User: The target is an HTH LytTR-type domain-containing protein from Bacteroidia.

Target sequence: MSTYNIYVPTEKGKMKIDCSQILYIESSLQFTRITFVNNENLELLLTMSETEHLLFNQGFFRFNNKYLVNLKYVEVVFPSDASKVVLENGKEIFVNHNKKEELFESLRQVYDLQELA

Starting nanobody: QVQLVESGGGSVQAGGSLRLSCAASGNTSSLKTLGWFRQAPGKEREGVAALLTRLDRTYYADSVKGRFTVSLDNAKNTVYLQMNSLKPEDTALYYCAAVNAYYMKGGLLEEVYDYWGQGTQVTVSA

Structure prediction before any mutation:
Amino acid sequence: MSTYNIYVPTEKGKMKIDCSQILYIESSLQFTRITFVNNENLELLLTMSETEHLLFNQGFFRFNNKYLVNLKYVEVVFPSDASKVVLENGKEIFVNHNKKEELFESLRQVYDLQELA
Amino acid sequence: QVQLVESGGGSVQAGGSLRLSCAASGNTSSLKTLGWFRQAPGKEREGVAALLTRLDRTYYADSVKGRFTVSLDNAKNTVYLQMNSLKPEDTALYYCAAVNAYYMKGGLLEEVYDYWGQGTQVTVSA
């Protein structure tokens, strides 16, 4: 997987972010927040939709209204009716049932792009 | 509710080949991650290979990459481990394992598996 950097506005100014270090993005009415693989976080002055656009084709998947997730860090997929994934840091995220097949296709694409060290 | 039975073990000289089989029975359609493990005398059991039944993904321990191949025959509910270029260090009791979730990165860790076979012995002489 290639390194990809984005520039994002924050309260502390524009910051350069290495997308490979992003674990997931969480959205609420009050914020859009990156959580990094080292468990630090950063609030963005962007909407989730704007953030999703910047990360287009970089292995991120929109699980639901709250979560945009870097599929590189999905460790477990439970394929029951209320499907969920578990991320590298243990976080559980539920996938909308109508997106389950799209999730599997996206996972396959990410593994095709990601060469294991 | 799932039973796994390994076969195909035996003795072989270094450089030789063996194919292990793991026949699954019971509620086999629920199995999502399938793995092969081995335990040498006096050692902890270690992951050798794993296969996701979807996503066409396989994983191998570094010590066996390029020599071992895991595969699945869905019609026979049988998982195979083709072992080529065998070394004395490959001598071990080999176990088949399975679980009902897709483990993207943890498929070589024994603690993720719920179902286990009894094992089949592989002995590689120098």
């Amino acid at each position: 997987m290639s390194t990809y950097n984005i520039y994002v506005p924050t309260e502390k100014g524009k910051m350069k972010i290495d997308c490979s270090q992003i674990l997931y993005i969480e959205s609420s009415l009050q914020f859009t927040r990156i959580t990094f693989v080292n468990n630090e976080n950063l609030e963005l002055l962007l909407t989730m939709s704007e953030t999703e656009h910047l990360l287009f084709n970089q292995g991120f998947f929109r699980f639901n209204n709250k979560y945009l997730v870097n599929l590189k860090y999905v460790e477990v997929v439970f394929p029951s009716d209320a499907s969920k994934v578990v991320l590298e840091n243990g976080k559980e995220i539920f996938v909308n049932h109508n997106k389950k097949e799209e999730l599997f296709e996206s996972l396959r694409q990410v593994y095709d792009l990601q060469e294991l060290a | 509710q799932v039973q796994l039975v390994e076969s195909g073990g035996g003795s072989v000289q270094a450089g030789g080949s063996l194919r292990l089989s793991c026949a699954a029975s019971g509620n086999t359609s629920s199995l999502k991650t399938l793995g092969w493990f081995r335990q040498a005398p006096g050692k902890e059991r270690e992951g050798v290979a794993a296969l996701l039944t979807r996503l066409d993904r396989t994983y191998y321990a570094d010590s066996v990459k390029g020599r071992f191949t895991v595969s699945l025959d869905n019609a026979k509910n049988t998982v195979y481990l083709q072992m080529n270029s065998l070394k004395p260090e490959d001598t071990a009791l080999y176990y088949c394992a399975a679980v009902n979730a897709y483990y993207m990165k943890g498929g070589l860790l024994e603690e993720v598996y719920d179902y286990w076979g009894q094992g089949t012995q592989v002995t590689v002489s120098a």

Where does this binder sit?

Model: It lies along the target's Glu75–Phe78 strand and against helical residues Phe104, Leu107, Arg108 and Tyr111. Numbering is sequential along each chain. All structures and binding changes here are computed, and none is confirmed by measurement.

User: Would K105H hurt the binder's grip?

Model: No, predicted binding holds about steady. In CDR3, Lys105 hydrogen-bonds to the target's Lys72 backbone, whereas histidine rests against and bonds to target Tyr111, apparently an even trade. The starting sequence remains the working design.

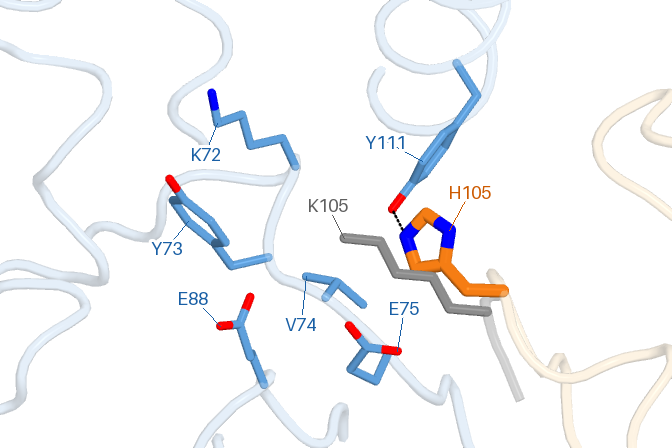
K105H near target Lys72 and Tyr111, with the old side chain gray, the new one orange and target residues blue. Here and below, any dashes link polar atoms that lie close in one sampled model; the description keeps to bonds found in a majority of the models.

User: Does combining L55D, Y59H, N100D and Y102Q strengthen or weaken binding?

Model: It is predicted to weaken it greatly. Beforehand, binder Leu55 contacts target Phe104 and Arg108, and binder Tyr102 covers target Val77, Pro79 and Phe104; the other two positions only graze the surface. The variant has no reliable placement. Polar groups probably suit this greasy patch poorly, but no single swap can be blamed.

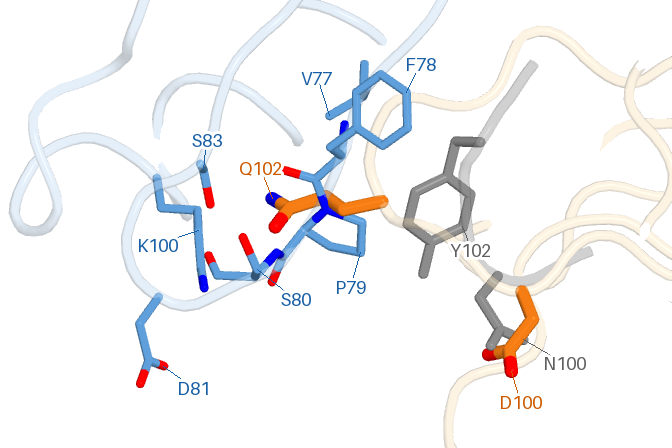
Y102Q and N100D laid onto the earlier design's pose, near target Val77, Phe78 and Pro79.

User: I'm worried K32F with R54G might wreck binding. Should I be?

Model: No, predicted binding improves, and this becomes the working design. In CDR1, Phe32 keeps lysine's contact with target Pro79, and an aromatic face may suit proline better. In CDR2, Gly54 gives up arginine's salt bridge to target Glu101 and contact with Phe104, but its backbone hydrogen-bonds to target Arg108. Either swap could supply the gain.

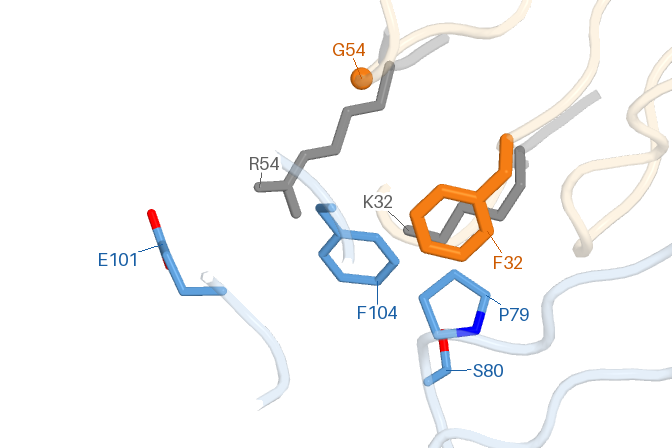
R54G and K32F with target Pro79, Glu101 and Phe104.

User: Assume M104L is introduced. Does binding drop?

Model: Yes, it is predicted to drop. At this CDR3 position, both residues nestle against target Val74, Glu75, Val77 and Tyr111 and share a backbone hydrogen bond with Glu75. The contacts don't explain the loss, though branched leucine may adapt less easily than flexible methionine.

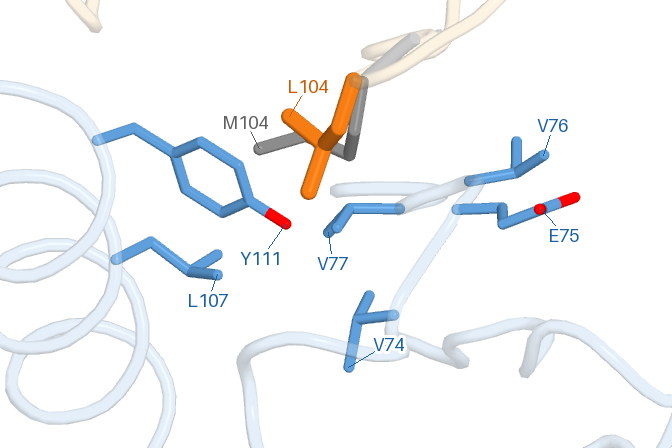
M104L among target Val74, Glu75, Val77 and Tyr111.

User: Would T28A, L34F, Y103R and M104F together loosen the grip?

Model: Yes, modelled binding weakens. The CDR1 positions, 28 and 34, make no lasting target contact before or after. Binder Arg103 still meets target Val76, placing a charged residue by a nonpolar one. The binder's new Phe104 exchanges target Val74 for Leu107, while binder Lys105 loses its bond to target Lys72 and leans on Glu75. The individual effects can't be separated.

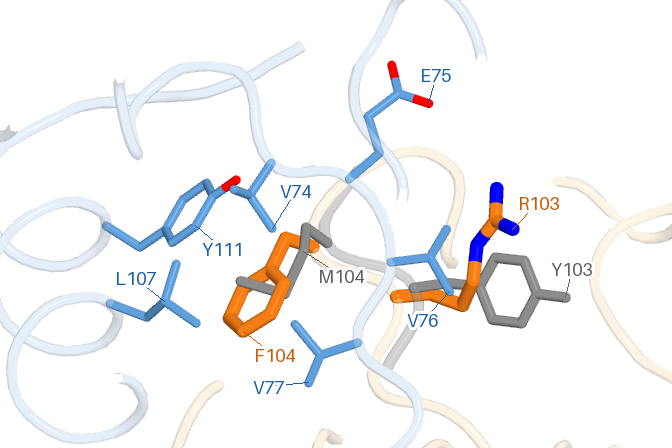
M104F and Y103R with target Val74, Val76, Leu107 and Tyr111.

User: Is binding stronger or weaker with G54D, L55N, Y102L and Y103V?

Model: It is predicted to be far weaker. Binder Asp54 loses the hydrogen bond to target Arg108, Asn55 loses target Phe104, and Val103 leaves target Val76. Binder Leu102 retains tyrosine's contacts, but a salt bridge from binder Lys105 to target Glu88 disappears. Reduced coverage of nonpolar surface plausibly contributes.

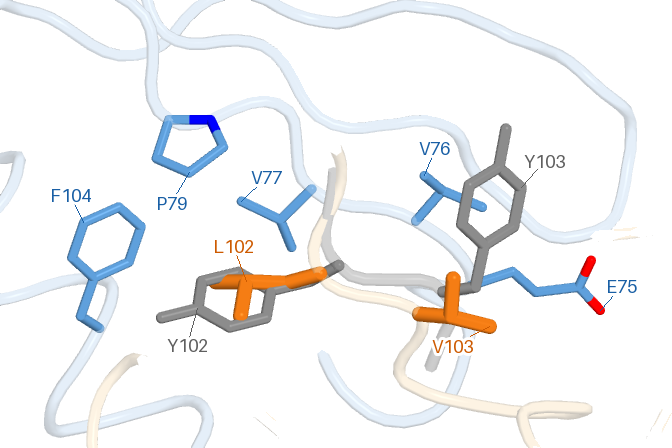
Y102L and Y103V beside target Val76, Val77 and Pro79.

User: Should I worry about Y102F?

Model: Yes, binding is predicted to worsen. In CDR3, phenylalanine keeps the backbone bond to target Val77 and the packing against Val77 and Pro79. It even reaches target Phe104, which the working design's tyrosine doesn't. The swap removes only a hydroxyl, and the contacts leave the decline unexplained.

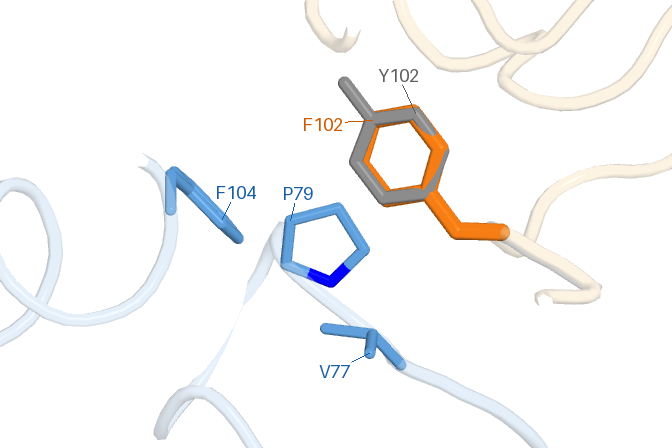
Y102F with target Val77, Pro79 and Phe104.

User: Suppose Y102W goes in. Does binding fall?

Model: No, it is predicted to rise, so Trp102 joins the working design. It preserves tyrosine's contacts and adds target Phe104. Since phenylalanine does that too, merely reaching this residue isn't enough; the broader indole ring may fill the space more completely.

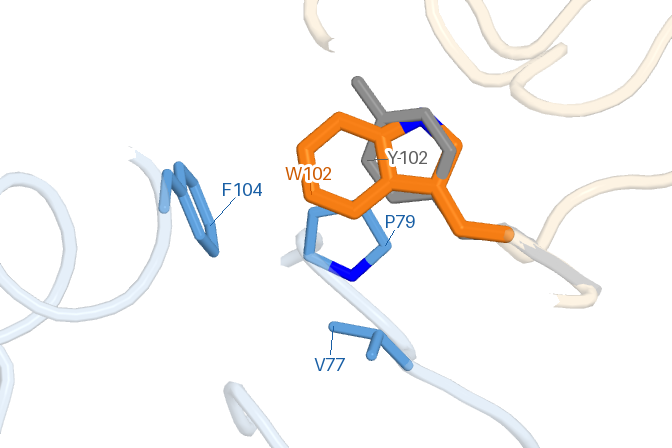
Y102W with target Val77, Pro79 and Phe104.

User: Would A101V with M104L hurt binding?

Model: Yes, the predicted grip weakens. In CDR3, Val101 adds target Val76 to alanine's contact with Phe78, while binder Leu104 keeps methionine's partners. M104L alone is also unfavorable, so valine may not be the cause, but its extra contact doesn't rescue the pair.

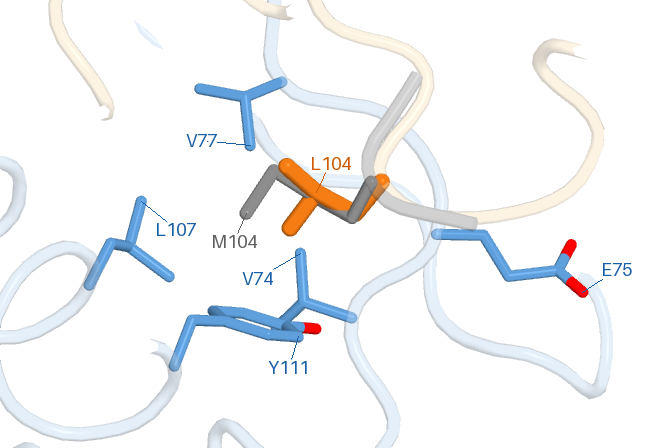
M104L beside target Val74, Val77 and Tyr111.

User: Does M104L with K105H strengthen or weaken binding?

Model: The pair is predicted to weaken it. Binder Leu104 again keeps the same partners. His105 bonds to the target's Val74 backbone in place of Lys72, lies against target Glu75 and Tyr111, and hydrogen-bonds to that tyrosine. These additions apparently don't offset leucine's cost here.

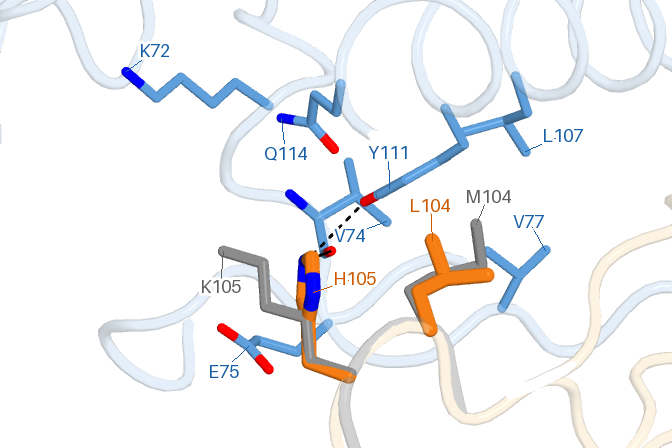
M104L and K105H near target Lys72, Val74, Glu75 and Tyr111.

User: I'm worried Y59R might damage binding. Should I be?

Model: No, predicted binding is about unchanged. In CDR2, Tyr59 rests on target Tyr111, whereas arginine only brushes target Glu115. That ring contact seems dispensable, but the working design keeps tyrosine.

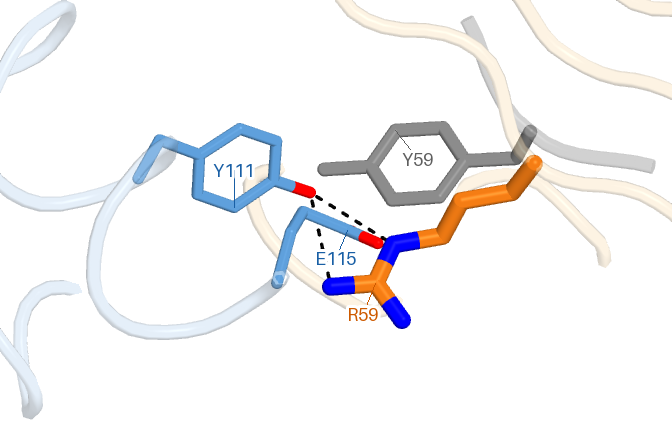
Y59R with target Tyr111 and Glu115.

User: Assume F32K and R57T are introduced. Does binding drop?

Model: Yes, the predicted drop is large. Binder Lys32 still touches target Pro79. In CDR2, Thr57 stays against target Tyr111 but lacks arginine's salt bridge to Glu115, while binder Leu55 gains target Phe104. Losing the aromatic ring, the bridge or both could be responsible.

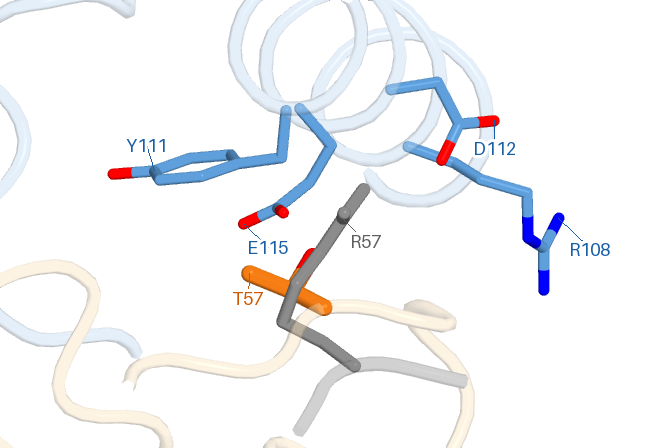
R57T near target Tyr111 and Glu115.

User: Would F32L with R57S hurt the grip?

Model: Yes, computed binding weakens sharply. Binder Leu32 maintains contact with target Pro79, but little Ser57 loses both target Tyr111 and Glu115. Binder Met104 picks up target Leu107. Serine may be too short, though the loss of the Phe32 ring again clouds the cause.

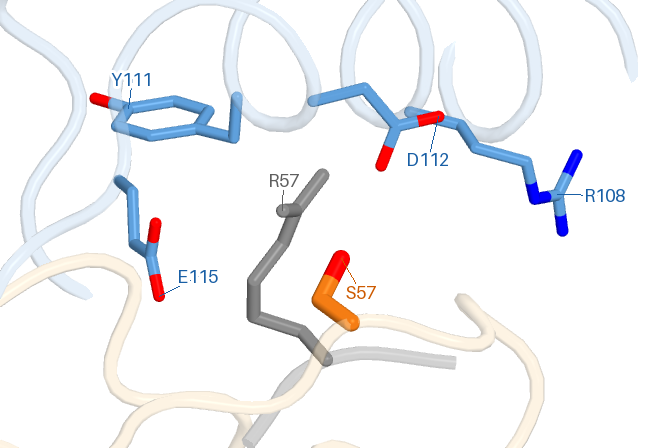
R57S near target Tyr111 and Glu115.

User: Do G54D, R57M, A101V and M104W together strengthen or weaken binding?

Model: They are predicted to weaken it severely. In the working design, these positions engage target Arg108, Tyr111, Glu115 and the strand, but the variant finds no dependable pose. Tryptophan might crowd methionine's niche, or aspartate might disturb a backbone shape that glycine allows; neither is isolated.

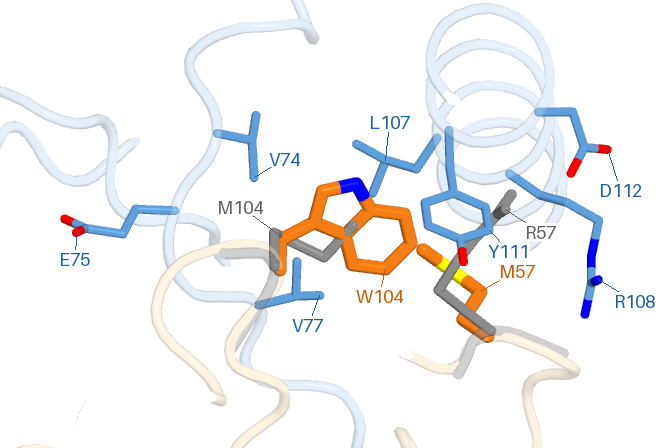
M104W and R57M with target Val74, Val77, Arg108 and Tyr111.

User: Is Y103L cause for worry?

Model: Yes, binding is expected to worsen. In CDR3, leucine still meets target Val76, and binder Lys105 gains a backbone bond to target Glu75. No lost contact explains the result, though tyrosine's flat ring may cover the strand better.

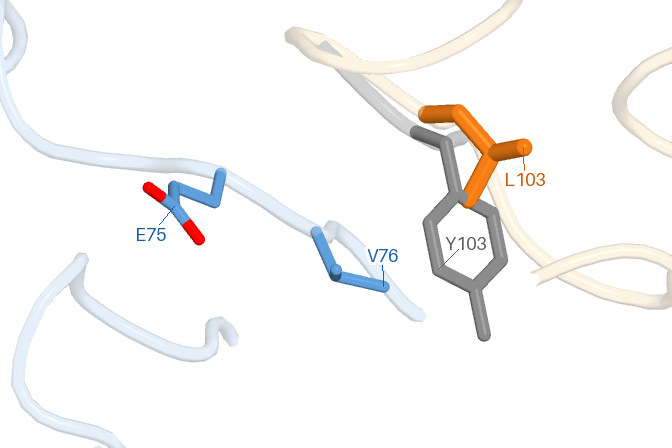
Y103L beside target Glu75 and Val76.

User: Suppose R57I, M104L, K105H and G106K go in. Does binding fall?

Model: No, it is predicted to rise, making this the working design. Binder Ile57 gives up the bridge to target Glu115 but keeps a nonpolar contact with Tyr111. Binder Leu104 retains its backbone bond, with packing narrowed to target Val74 and Tyr111. His105 hydrogen-bonds to the target's Lys72 and Val74 backbones and to Tyr111, lying against Glu75 and Tyr111. Binder Lys106 grazes target Glu75, where glycine has no steady contact, and Leu55 gains target Phe104.

Because M104L with K105H is unfavorable without the other swaps, Ile57, Lys106 or both seem to tip the balance, perhaps by changing the fit around target Tyr111.

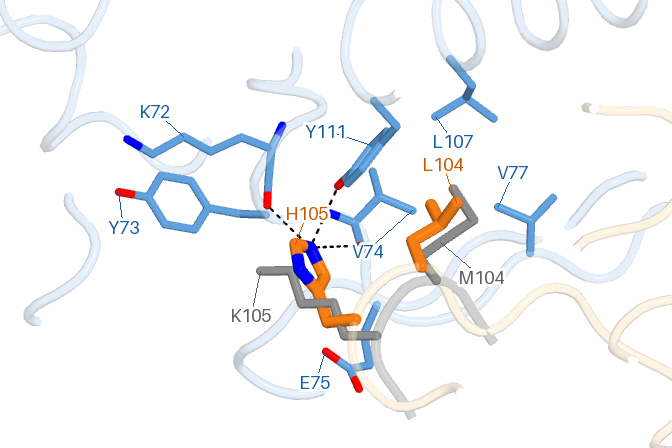
M104L and K105H among target Lys72, Val74, Glu75 and Tyr111.

User: Which design is best overall?

Model: The one carrying K32F, R54G, R57I, Y102W, M104L, K105H and G106K, which is predicted to bind far better than the start.

Final sequence: QVQLVESGGGSVQAGGSLRLSCAASGNTSSLFTLGWFRQAPGKEREGVAALLTGLDITYYADSVKGRFTVSLDNAKNTVYLQMNSLKPEDTALYYCAAVNAWYLHKGLLEEVYDYWGQGTQVTVSA

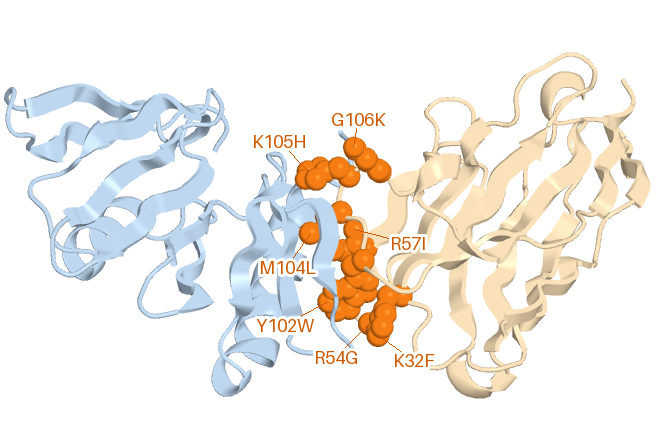
The final complex, with the target pale blue, the binder pale orange and side chains that differ from the start as orange spheres.

User: What does this target want from a binder?

Model: The predictions favor backbone hydrogen bonds from binder positions 102 and 104 to target Val77 and Glu75, surrounded by nonpolar packing. Single swaps support tryptophan at 102, against target Val77, Pro79 and Phe104, and tyrosine over leucine at 103, against target Val76. Binder Phe32 and Gly54 are favored as a pair, with Leu55 on the target helix and Ala101 on target Phe78.

Around target Tyr111, the preference depends on context. Methionine beats leucine at binder position 104 in isolation, yet Ile57, Leu104, His105 and Lys106 do better together, even without the salt bridge to target Glu115. The predictions disfavor combinations that make binder position 55 polar, put aspartate at 54, or remove Phe32 while placing a small polar residue at 57.